Reshaping a Three-Sided Grip: A Minibinder on a BadM/Rrf2-Family Regulator

The starting design is a small helical protein of 89 residues. It lies against its target with two neighboring helices, helix 2 and helix 3, and with the loop that follows them. The target is a transcriptional regulator of the BadM/Rrf2 family from Lactobacillaceae, possibly a single domain of it. Everything here is computed, not measured: the structures are predictions, and the verdicts on binding rest on scores of the interfaces in them. Whether any of these designs really binds is unknown.

Target sequence: MRVSTKFSDTIHLLAFISVYQNIHITSAVIATSINTSPVVVRRLIGTLKEAGVVTTDAETHNPIFAKSPDEITLLDVYLLTEGHTPLFALDKETNPLCIVGANIQDVLTGIYHEAETAALMELDRHTMQDVIDRLLTADKVKKAQAASA

Starting design: GEEELRRLAKAFFALAEFILENAGTLTEKEFAQLTLQLYPLARDVFVAGPEDKALAKEVRKVVNRVNRAYAKRFGDPDGTPEEQALALQ

Predicted starting complex, target first:
């Protein structure tokens, strides 16, 4: 598996439960929205519950936020889902018999670390509340455009 | 306004009625897709008529009926293994 969608699917799940918290939410409907299976959704919910991000509402049985979406950064979600997988794969089997093969791994390790740090720092600047607000704004714009067509 | 709320509610209840009338013949994928479509309609009703508590209660009740009909045919994936087995009887 070269690219996982777990990070984006988890963001999708969290946004879904925020947007639709006034009605009963099932893993089947969430799964349909993401285009995945209810088993995968239940697994993601379990991970979020263990991390203290989601809990079950005693009255509705809905998954709900256990802490404010303002307090959940995209870095938090990234670390829960794919946090320790390197963004760039380093070829560790280069030929040491030439200047390039002998040294390229150390040179790229430094560059990859800087790039990865910058990416993770950017994820830390955004919260789930930011994502939800942008989703609702985008939907409002789409509905306004459809009305004028 | 009142006309917009009536229009949204009519769309919601028409789709819910279609799902429930066809609950025995829809495939699982069709049922789930149509059920998902109820969610934005329900939200639009809540947003358009936040003071109409009776309508909101009826909308939530109908979503519960649709979700129960789904669980009756296909199992409740959110229930315990025992609850899932009972829903299939």
């Amino acid at each position: 598996m070269r690219v996982s969608t777990k990070f984006s699917d988890t963001i999708h799940l969290l946004a879904f439960i925020s947007v639709y918290q006034n009605i009963h939410i099932t893993s089947a409907v969430i799964a349909t929205s993401i285009n995945t299976s209810p088993v995968v959704v239940r697994r993601l919910i379990g991970t979020l519950k263990e991390a203290g991000v989601v809990t079950t509402d005693a009255e509705t049985h809905n998954p709900i936020f256990a802490k404010s979406p303002d307090e959940i950064t995209l870095l938090d979600v990234y670390l829960l889902t794919e946090g320790h997988t390197p963004l760039f794969a380093l070829d560790k089997e280069t030929n040491p018999l030439c200047i390039v093969g002998a040294n390229i791994q150390d040179v790229l390790t430094g560059i990859y670390h800087e790039a990865e740090t910058a990416a993770l720092m950017e994820l830390d600047r955004h919260t789930m509340q930011d994502v939800i607000d942008r989703l609702l704004t985008a939907d409002k714009v789409k509905k306004a455009q459809a009305a004028s067509a | 306004g009142e006309e917009e709320l009536r229009r949204l509610a009519k769309a919601f209840f028409a789709l819910a009625e279609f799902i429930l009338e066809n609950a025995g013949t829809l495939t699982e994928k069709e049922f789930a897709q149509l059920t998902l479509q109820l969610y934005p309609l329900a939200r639009d009703v809540f947003v358009a008529g936040p003071e109409d508590k009776a309508l909101a209660k009826e909308v939530r009740k109908v979503v519960n009926r649709v979700n129960r009909a789904y669980a009756k045919r296909f199992g409740d994936p959110d229930g315990t293994p025992e609850e899932q087995a009972l829903a299939l009887q």

The target offers a mostly nonpolar patch made by Phe16, Val19, Tyr20, Ala28 and Val29 on its helices, bordered by the loop from Asn22 to Thr26. From the binder's helix 2, Leu36 and Tyr39 reach into the patch, while Ala42 and Phe46 meet target Ile23. Arg43 lies on Val19 and Tyr20, and Asp44 forms a salt bridge with target Lys143. From helix 3, Arg60 touches Asn22 and Ile23, Asn67 hydrogen-bonds to His24, and Tyr70 covers Ala28. In the loop, Pro77 and Asp78 hold on to target residues Pro38, Arg42 and Ser27. Each trial below changes one or two binder residues in the running best, which at first is this design.

1. What happens when helix 3 takes N67Y and Y70F together? The pair is much less likely to bind, by the model, and the starting design stays the running best. Before the change, Asn67 hydrogen-bonds to target His24 and touches Thr26, while Tyr70 rests on Ala28. Neither new side chain is placed reliably in the prediction, so the contacts cannot say which substitution matters more or why.

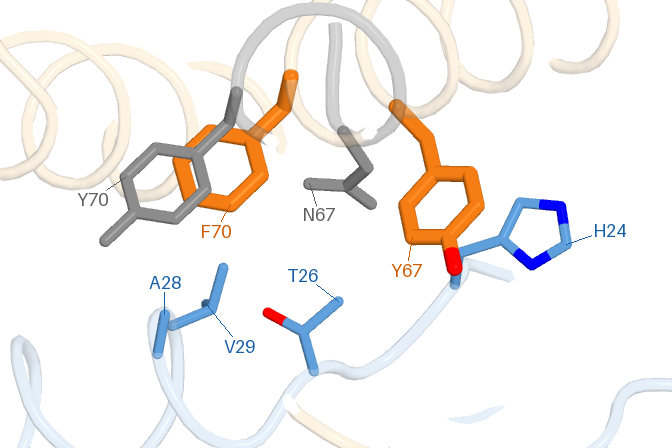
Close-up of N67Y and Y70F with target residues His24, Thr26, Ala28 and Val29; the old side chains are gray, the new ones orange and the target's residues blue. Each close-up shows one of several predicted models, with close polar atoms joined by dashes; the text counts only contacts that most of the models share.

2. Can the small Ala42 on helix 2 become smaller still, through A42G? This substitution falls far behind in the prediction, and the running best is unchanged. Alanine's methyl group sits against target Ile23; glycine has no side chain, and only a trace of that contact remains. Arg43 picks up a hydrogen bond to the backbone of Val19 and Val63 moves onto Ile23, but neither gain makes up the difference. Losing a nonpolar contact is the likely reason.

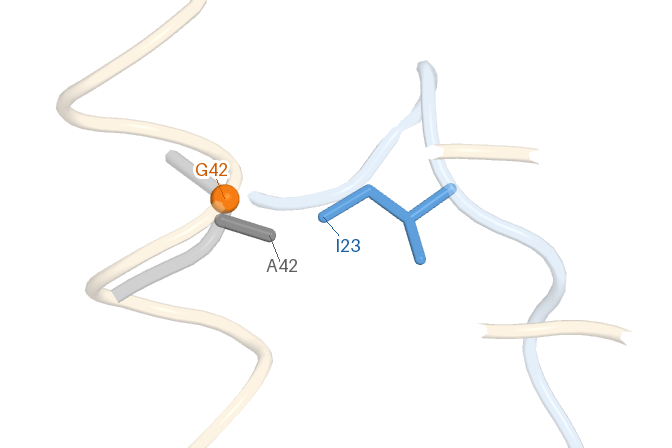
Close-up of A42G beside target residue Ile23.

3. What do A32S, on helix 2, and G79A, in the loop, do together? The pair comes out ahead in the prediction and becomes the running best, so Ser32 and Ala79 are carried forward. Residue 32 touches target Thr32 before and after, now with a polar hydroxyl facing a polar neighbor. Residue 79 has no steady contact in either form. Elsewhere, Val63 gains Ile23, and Pro77 trades Pro38 for Ala28. The two substitutions are not separated, so neither can claim the gain.

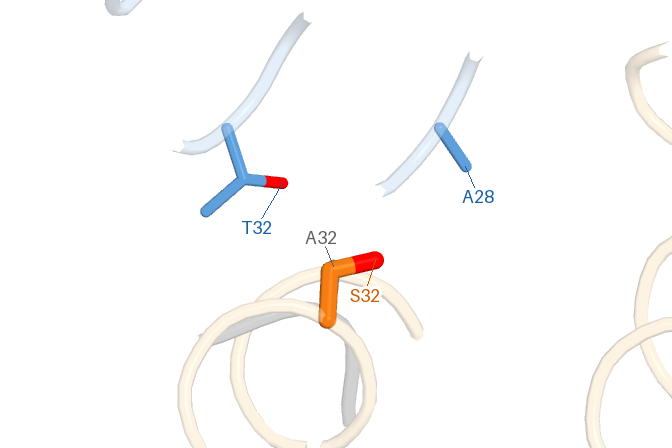
Close-up of A32S with target residues Ala28 and Thr32.

4. Does L88R matter, near the end of helix 4 and away from the target? It is predicted to diminish binding, and the running best stays in place. Neither the leucine nor the arginine has a steady contact with the target, so the interface offers no explanation. What does change is the character of the side chain, from nonpolar to positively charged.

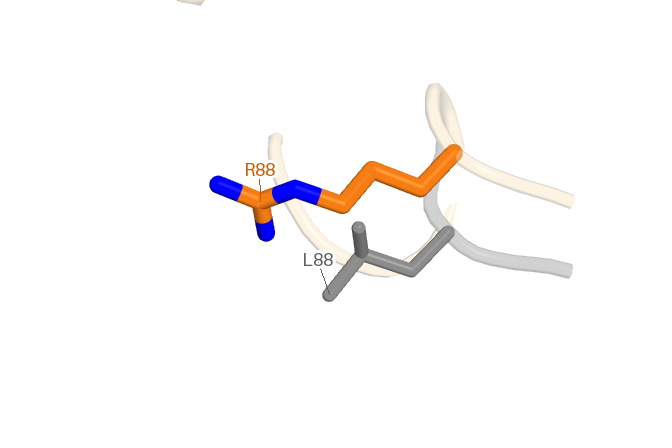
Close-up of L88R, with no target residue near enough to be drawn.

5. How does the design respond to A42V on helix 2 combined with N67Y on helix 3? The double change is expected to reduce affinity by a large margin, and it is not kept. Val42 still touches target Ile23. Tyr67 still lies on His24 and Thr26, but the hydrogen bonds that Asn67 makes to His24, including one to its backbone, are gone. Their loss may be part of the cost, though the bulkier residue 42 could contribute too.

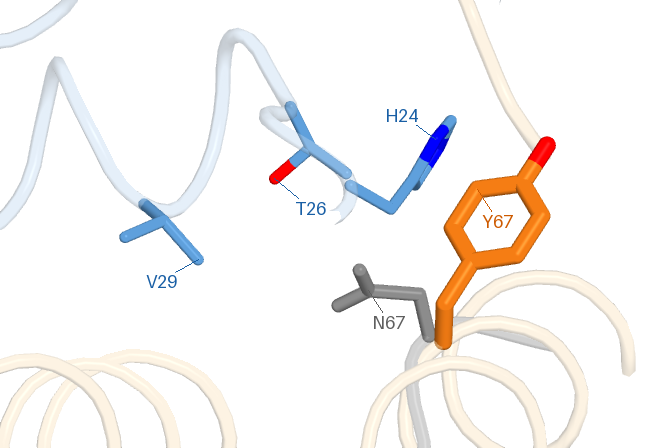
Close-up of N67Y with target residues His24, Thr26 and Val29.

6. Can aliphatic side chains stand in for two tyrosines, through Y39L on helix 2 and Y70I on helix 3? By the model, this version is far less likely to bind, and the running best holds. Leu39 keeps Phe16, Tyr20 and Ile23 but gives up Ile25, Val29 and the hydrogen bond to the backbone of His24. Ile70 no longer holds Ala28. Leucine has no hydroxyl to replace that hydrogen bond, which probably hurts, but the trial cannot divide the loss between the two positions.

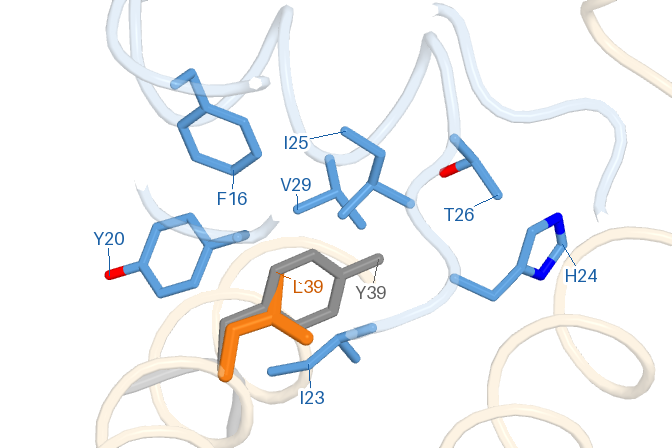
Close-up of Y39L with target residues Phe16, Tyr20, Ile23, His24, Ile25, Thr26 and Val29.

7. What if the charged Arg43 on helix 2 becomes aromatic, through R43Y? The substitution is predicted to boost binding, and Tyr43 joins the running best. Arg43 lies on target Tyr20 alone in the previous design; Tyr43 reaches Val19, Tyr20 and Leu136. A largely nonpolar ring plausibly suits these neighbors better than a charged side chain does. Some small contacts from Gln33 and Thr35 disappear, without reversing the gain. Because R43Y is made alone, the improvement belongs to it.

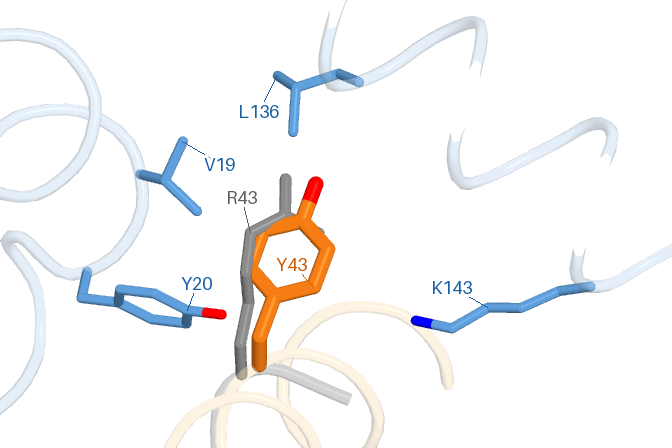
Close-up of R43Y with target residues Val19, Tyr20, Leu136 and Lys143.

8. Would a larger, nonpolar residue do more at position 32, through S32L? The prediction barely moves: the new version is about as likely to bind as the old, and Ser32 is kept. Leu32 still touches target Thr32 and adds Ala28, while Pro77 exchanges its contact with Pro38 for a hydrogen bond from its own backbone to Ser27. The extra nonpolar contact seems to bring no net benefit, which suggests a tolerant position.

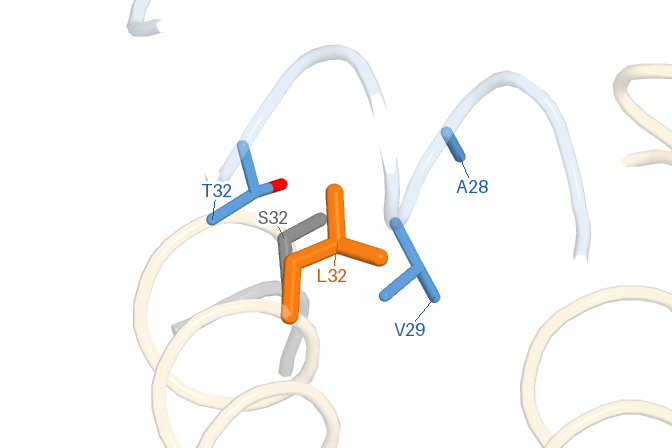
Close-up of S32L with target residues Ala28, Val29 and Thr32.

9. What follows from S32F and Y39H, both on helix 2? Together they are predicted to diminish binding severely, and neither is carried forward. Ser32 has only its contact with Thr32 to lose, whereas Tyr39 touches Phe16, Tyr20, Ile23 and Val29 and hydrogen-bonds to the backbone of His24. The model does not settle on a dependable position for Phe32 or His39, so it shows a poor result without a clear cause.

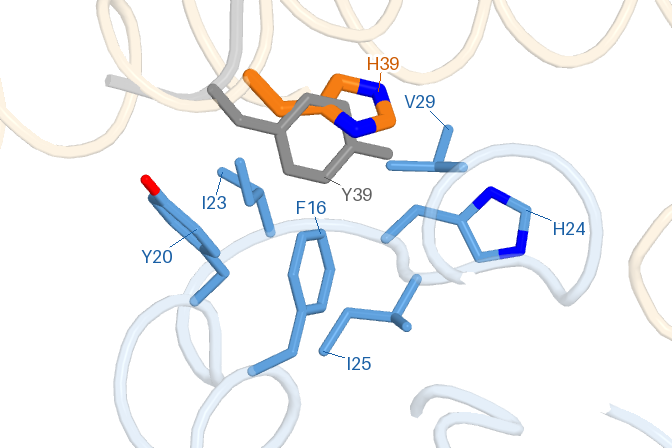
Close-up of Y39H, laid onto the earlier design's pose, with target residues Phe16, Tyr20, Ile23, His24, Ile25 and Val29.

10. How much depends on a single hydroxyl, and on a ring farther along the helix, when Y39F is joined by F46L? This pair comes out behind in the prediction, so the running best remains. Phe39 keeps all of tyrosine's nonpolar contacts and adds Ile25, but it has no hydroxyl with which to bond to the backbone of His24. Leu46 has only a faint hold on Asn22 and Ile23, where Phe46 sits firmly. Either loss, or both, could explain the drop.

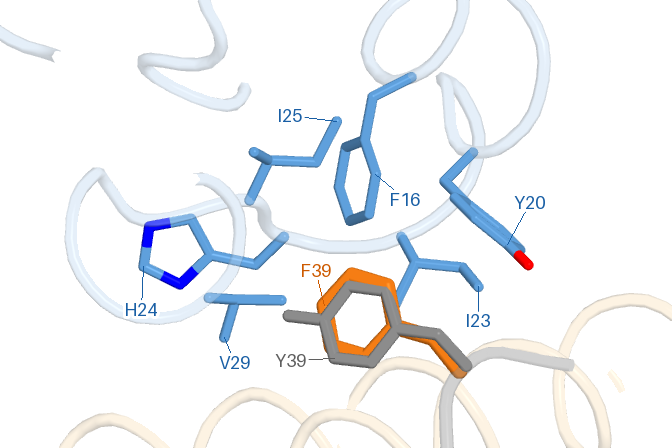
Close-up of Y39F with target residues Phe16, Tyr20, Ile23, His24, Ile25 and Val29.

11. Does leucine at position 39 fare differently when its partner is P81D, on helix 4? Affinity is expected to be reduced, and the running best is unchanged. Leu39 holds Phe16, Tyr20, Ile23 and Val29 this time, yet the hydrogen bond to the backbone of His24 is missing again, which may account for some of the loss. Residue 81 has no steady contact in either form, but its new negative charge cannot be ruled out as a factor.

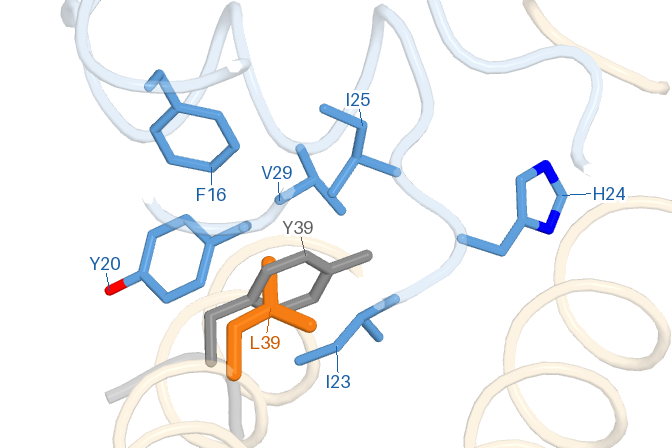
Close-up of Y39L with target residues Phe16, Tyr20, Ile23, His24, Ile25 and Val29.

12. What does N64D do on helix 3, where size hardly changes but a negative charge appears? Made alone, it is less likely to bind, by the model, and Asn64 stays. Both side chains only graze target His24, and no other contact shifts, so the contacts leave the result unexplained. The added charge is the obvious difference, and perhaps the reason.

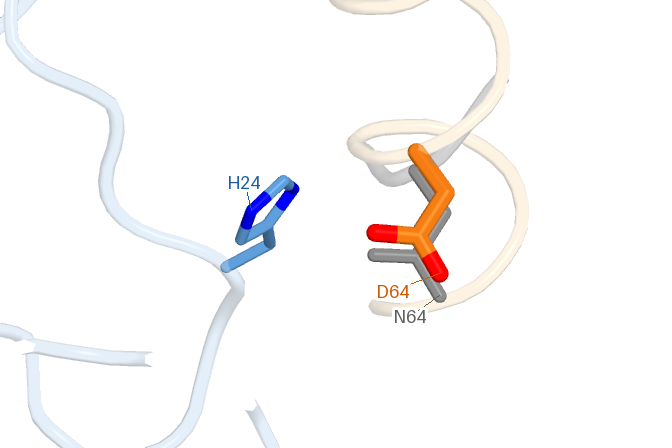
Close-up of N64D with target residue His24.

13. Can position 39 carry a negative charge, through Y39E, while the loop takes A79R? The combination falls far behind in the prediction and is dropped. Tyr39 sits among mainly nonpolar target residues, and a charged glutamate is poorly matched to them, a likely but unproven cause. Ala79 has only a light touch on target Arg42. Neither new side chain is placed with confidence, so the share due to A79R is unknown.

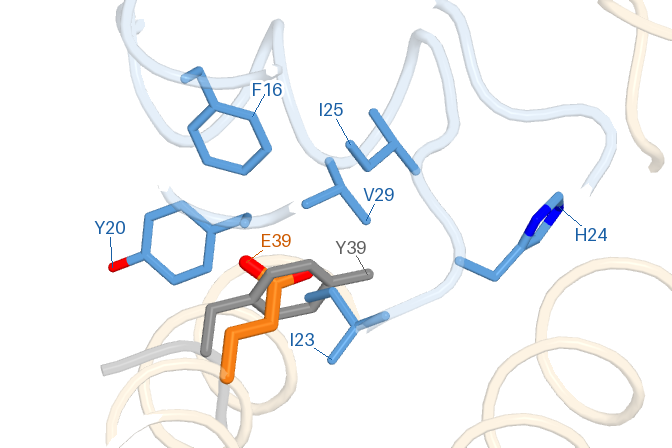
Close-up of Y39E with target residues Phe16, Tyr20, Ile23, His24, Ile25 and Val29.

14. What happens on helix 3 with V63L and Y70Q? Binding is predicted to be much weaker, and the running best stands. Leu63 still meets target Ile23, as Val63 does, but Gln70 loses Tyr70's contact with Ala28. Tyr43 also lets go of Leu136, and Asn67 loses its hydrogen bond to His24. Replacing an aromatic ring with a polar side chain beside an alanine may be costly, though the trial does not isolate it.

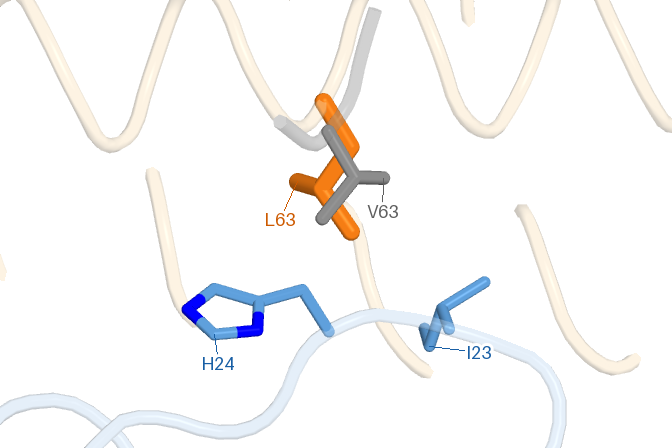
Close-up of V63L with target residues Ile23 and His24.

15. Can a new hydrogen bond pay for a lost ring when F46R, on helix 2, comes with V63S, on helix 3? The pair is expected to reduce affinity, and it is set aside. Arg46 bonds to the backbone of target Val19 and stays on Asn22, but it gives up Ile23. Ser63 still touches Ile23 with a smaller, more polar side chain. Both substitutions make the surface around this isoleucine less nonpolar, a plausible reason for the decline.

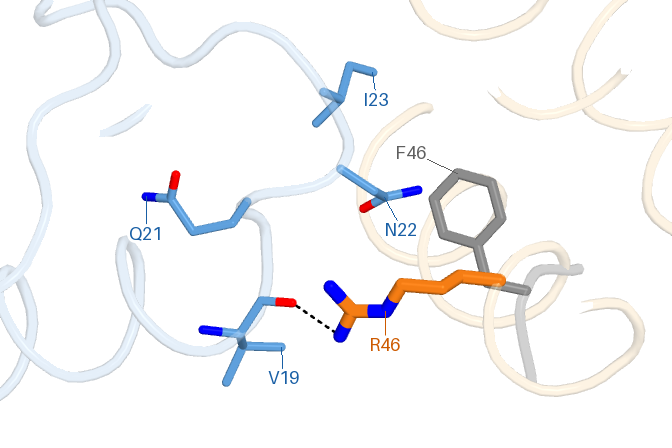
Close-up of F46R with target residues Val19, Gln21, Asn22 and Ile23.

16. What if Ala42 becomes longer and polar, through A42Q? On its own, this substitution comes out behind in the prediction, and Ala42 remains. Gln42 still touches target Ile23, so the direct contact survives, but Arg60 loses Asn22 and Asn67 loses its hydrogen bond to His24. A larger, polar side chain probably fits less well against the isoleucine than a small methyl group.

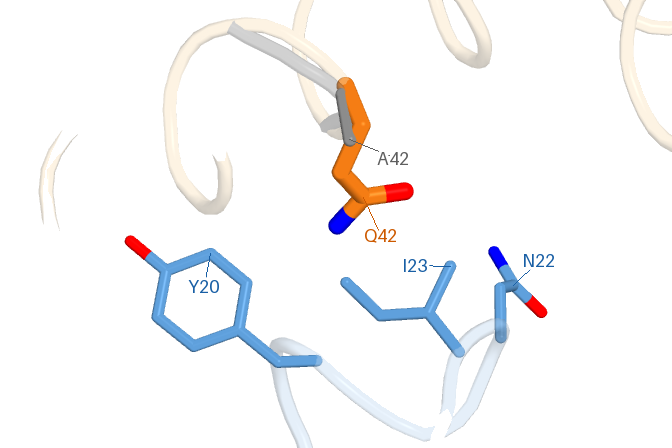
Close-up of A42Q with target residues Tyr20, Asn22 and Ile23.

17. Finally, what do N67K, on helix 3, and A79E, in the loop, do as a pair? They are much less likely to bind, by the model, and neither is kept. Lys67 still lies on target His24 and Thr26, but Asn67's hydrogen bond to His24 is lost, and so is Val63's contact with Ile23. Glu79 has no steady contact. The missing hydrogen bond is a reasonable suspect, with A79E's part left open.

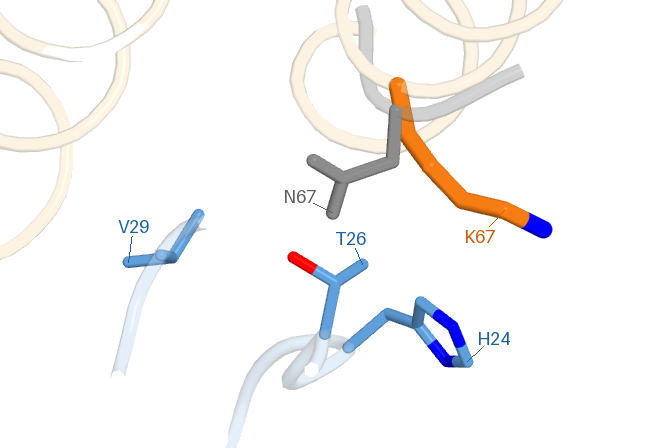
Close-up of N67K with target residues His24, Thr26 and Val29.

The overall best is therefore the design from trial 7, which differs from the start by A32S, G79A and R43Y. It is predicted to bind far better than the starting design.

Final design: GEEELRRLAKAFFALAEFILENAGTLTEKEFSQLTLQLYPLAYDVFVAGPEDKALAKEVRKVVNRVNRAYAKRFGDPDATPEEQALALQ

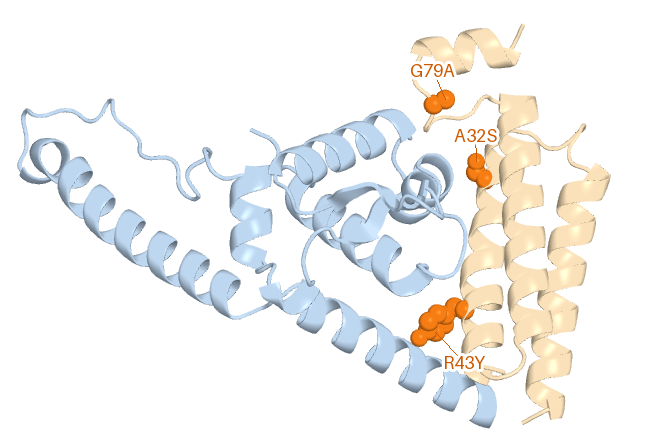
The whole final complex, with the target pale blue, the binder pale orange and the side chains that differ from the start shown as orange spheres.

What does this target want from a binder? The predictions favor a nonpolar and aromatic face on helix 2, pinned by a few polar contacts. At position 39, tyrosine does best: it covers Phe16, Tyr20, Ile23 and Val29 and bonds to the backbone of His24. Phenylalanine, leucine, histidine and glutamate all fall behind there, though always alongside a second substitution. Position 43 gives the clearest lesson, since tyrosine beats arginine on its own beside Val19, Tyr20 and Leu136.

Ile23 favors a small, nonpolar partner at position 42. Glycine and glutamine each lose when tested alone, and valine loses in a pair. Phenylalanine is the best residue seen at position 46, but leucine and arginine were tried there only in company. The same caution applies to Val63.

On helix 3, the predictions favor asparagine at position 67, bonding to His24, and tyrosine at position 70, resting on Ala28. Every replacement at either position belongs to a pair that does far worse, so the separate costs remain uncertain. Position 32 is more forgiving: serine and leucine come out about level. Leu36, Asp44, Arg60, Pro77 and Asp78 also make contacts in the final design, but none was varied, so their importance is untested.

What the predictions advise against is trading the ring at position 39 for a charge, giving up the hydrogen bonds to His24, and leaving Ile23 uncovered. They also advise care beyond the main contacts, since L88R and N64D each lower predicted binding alone, for reasons the interface does not show.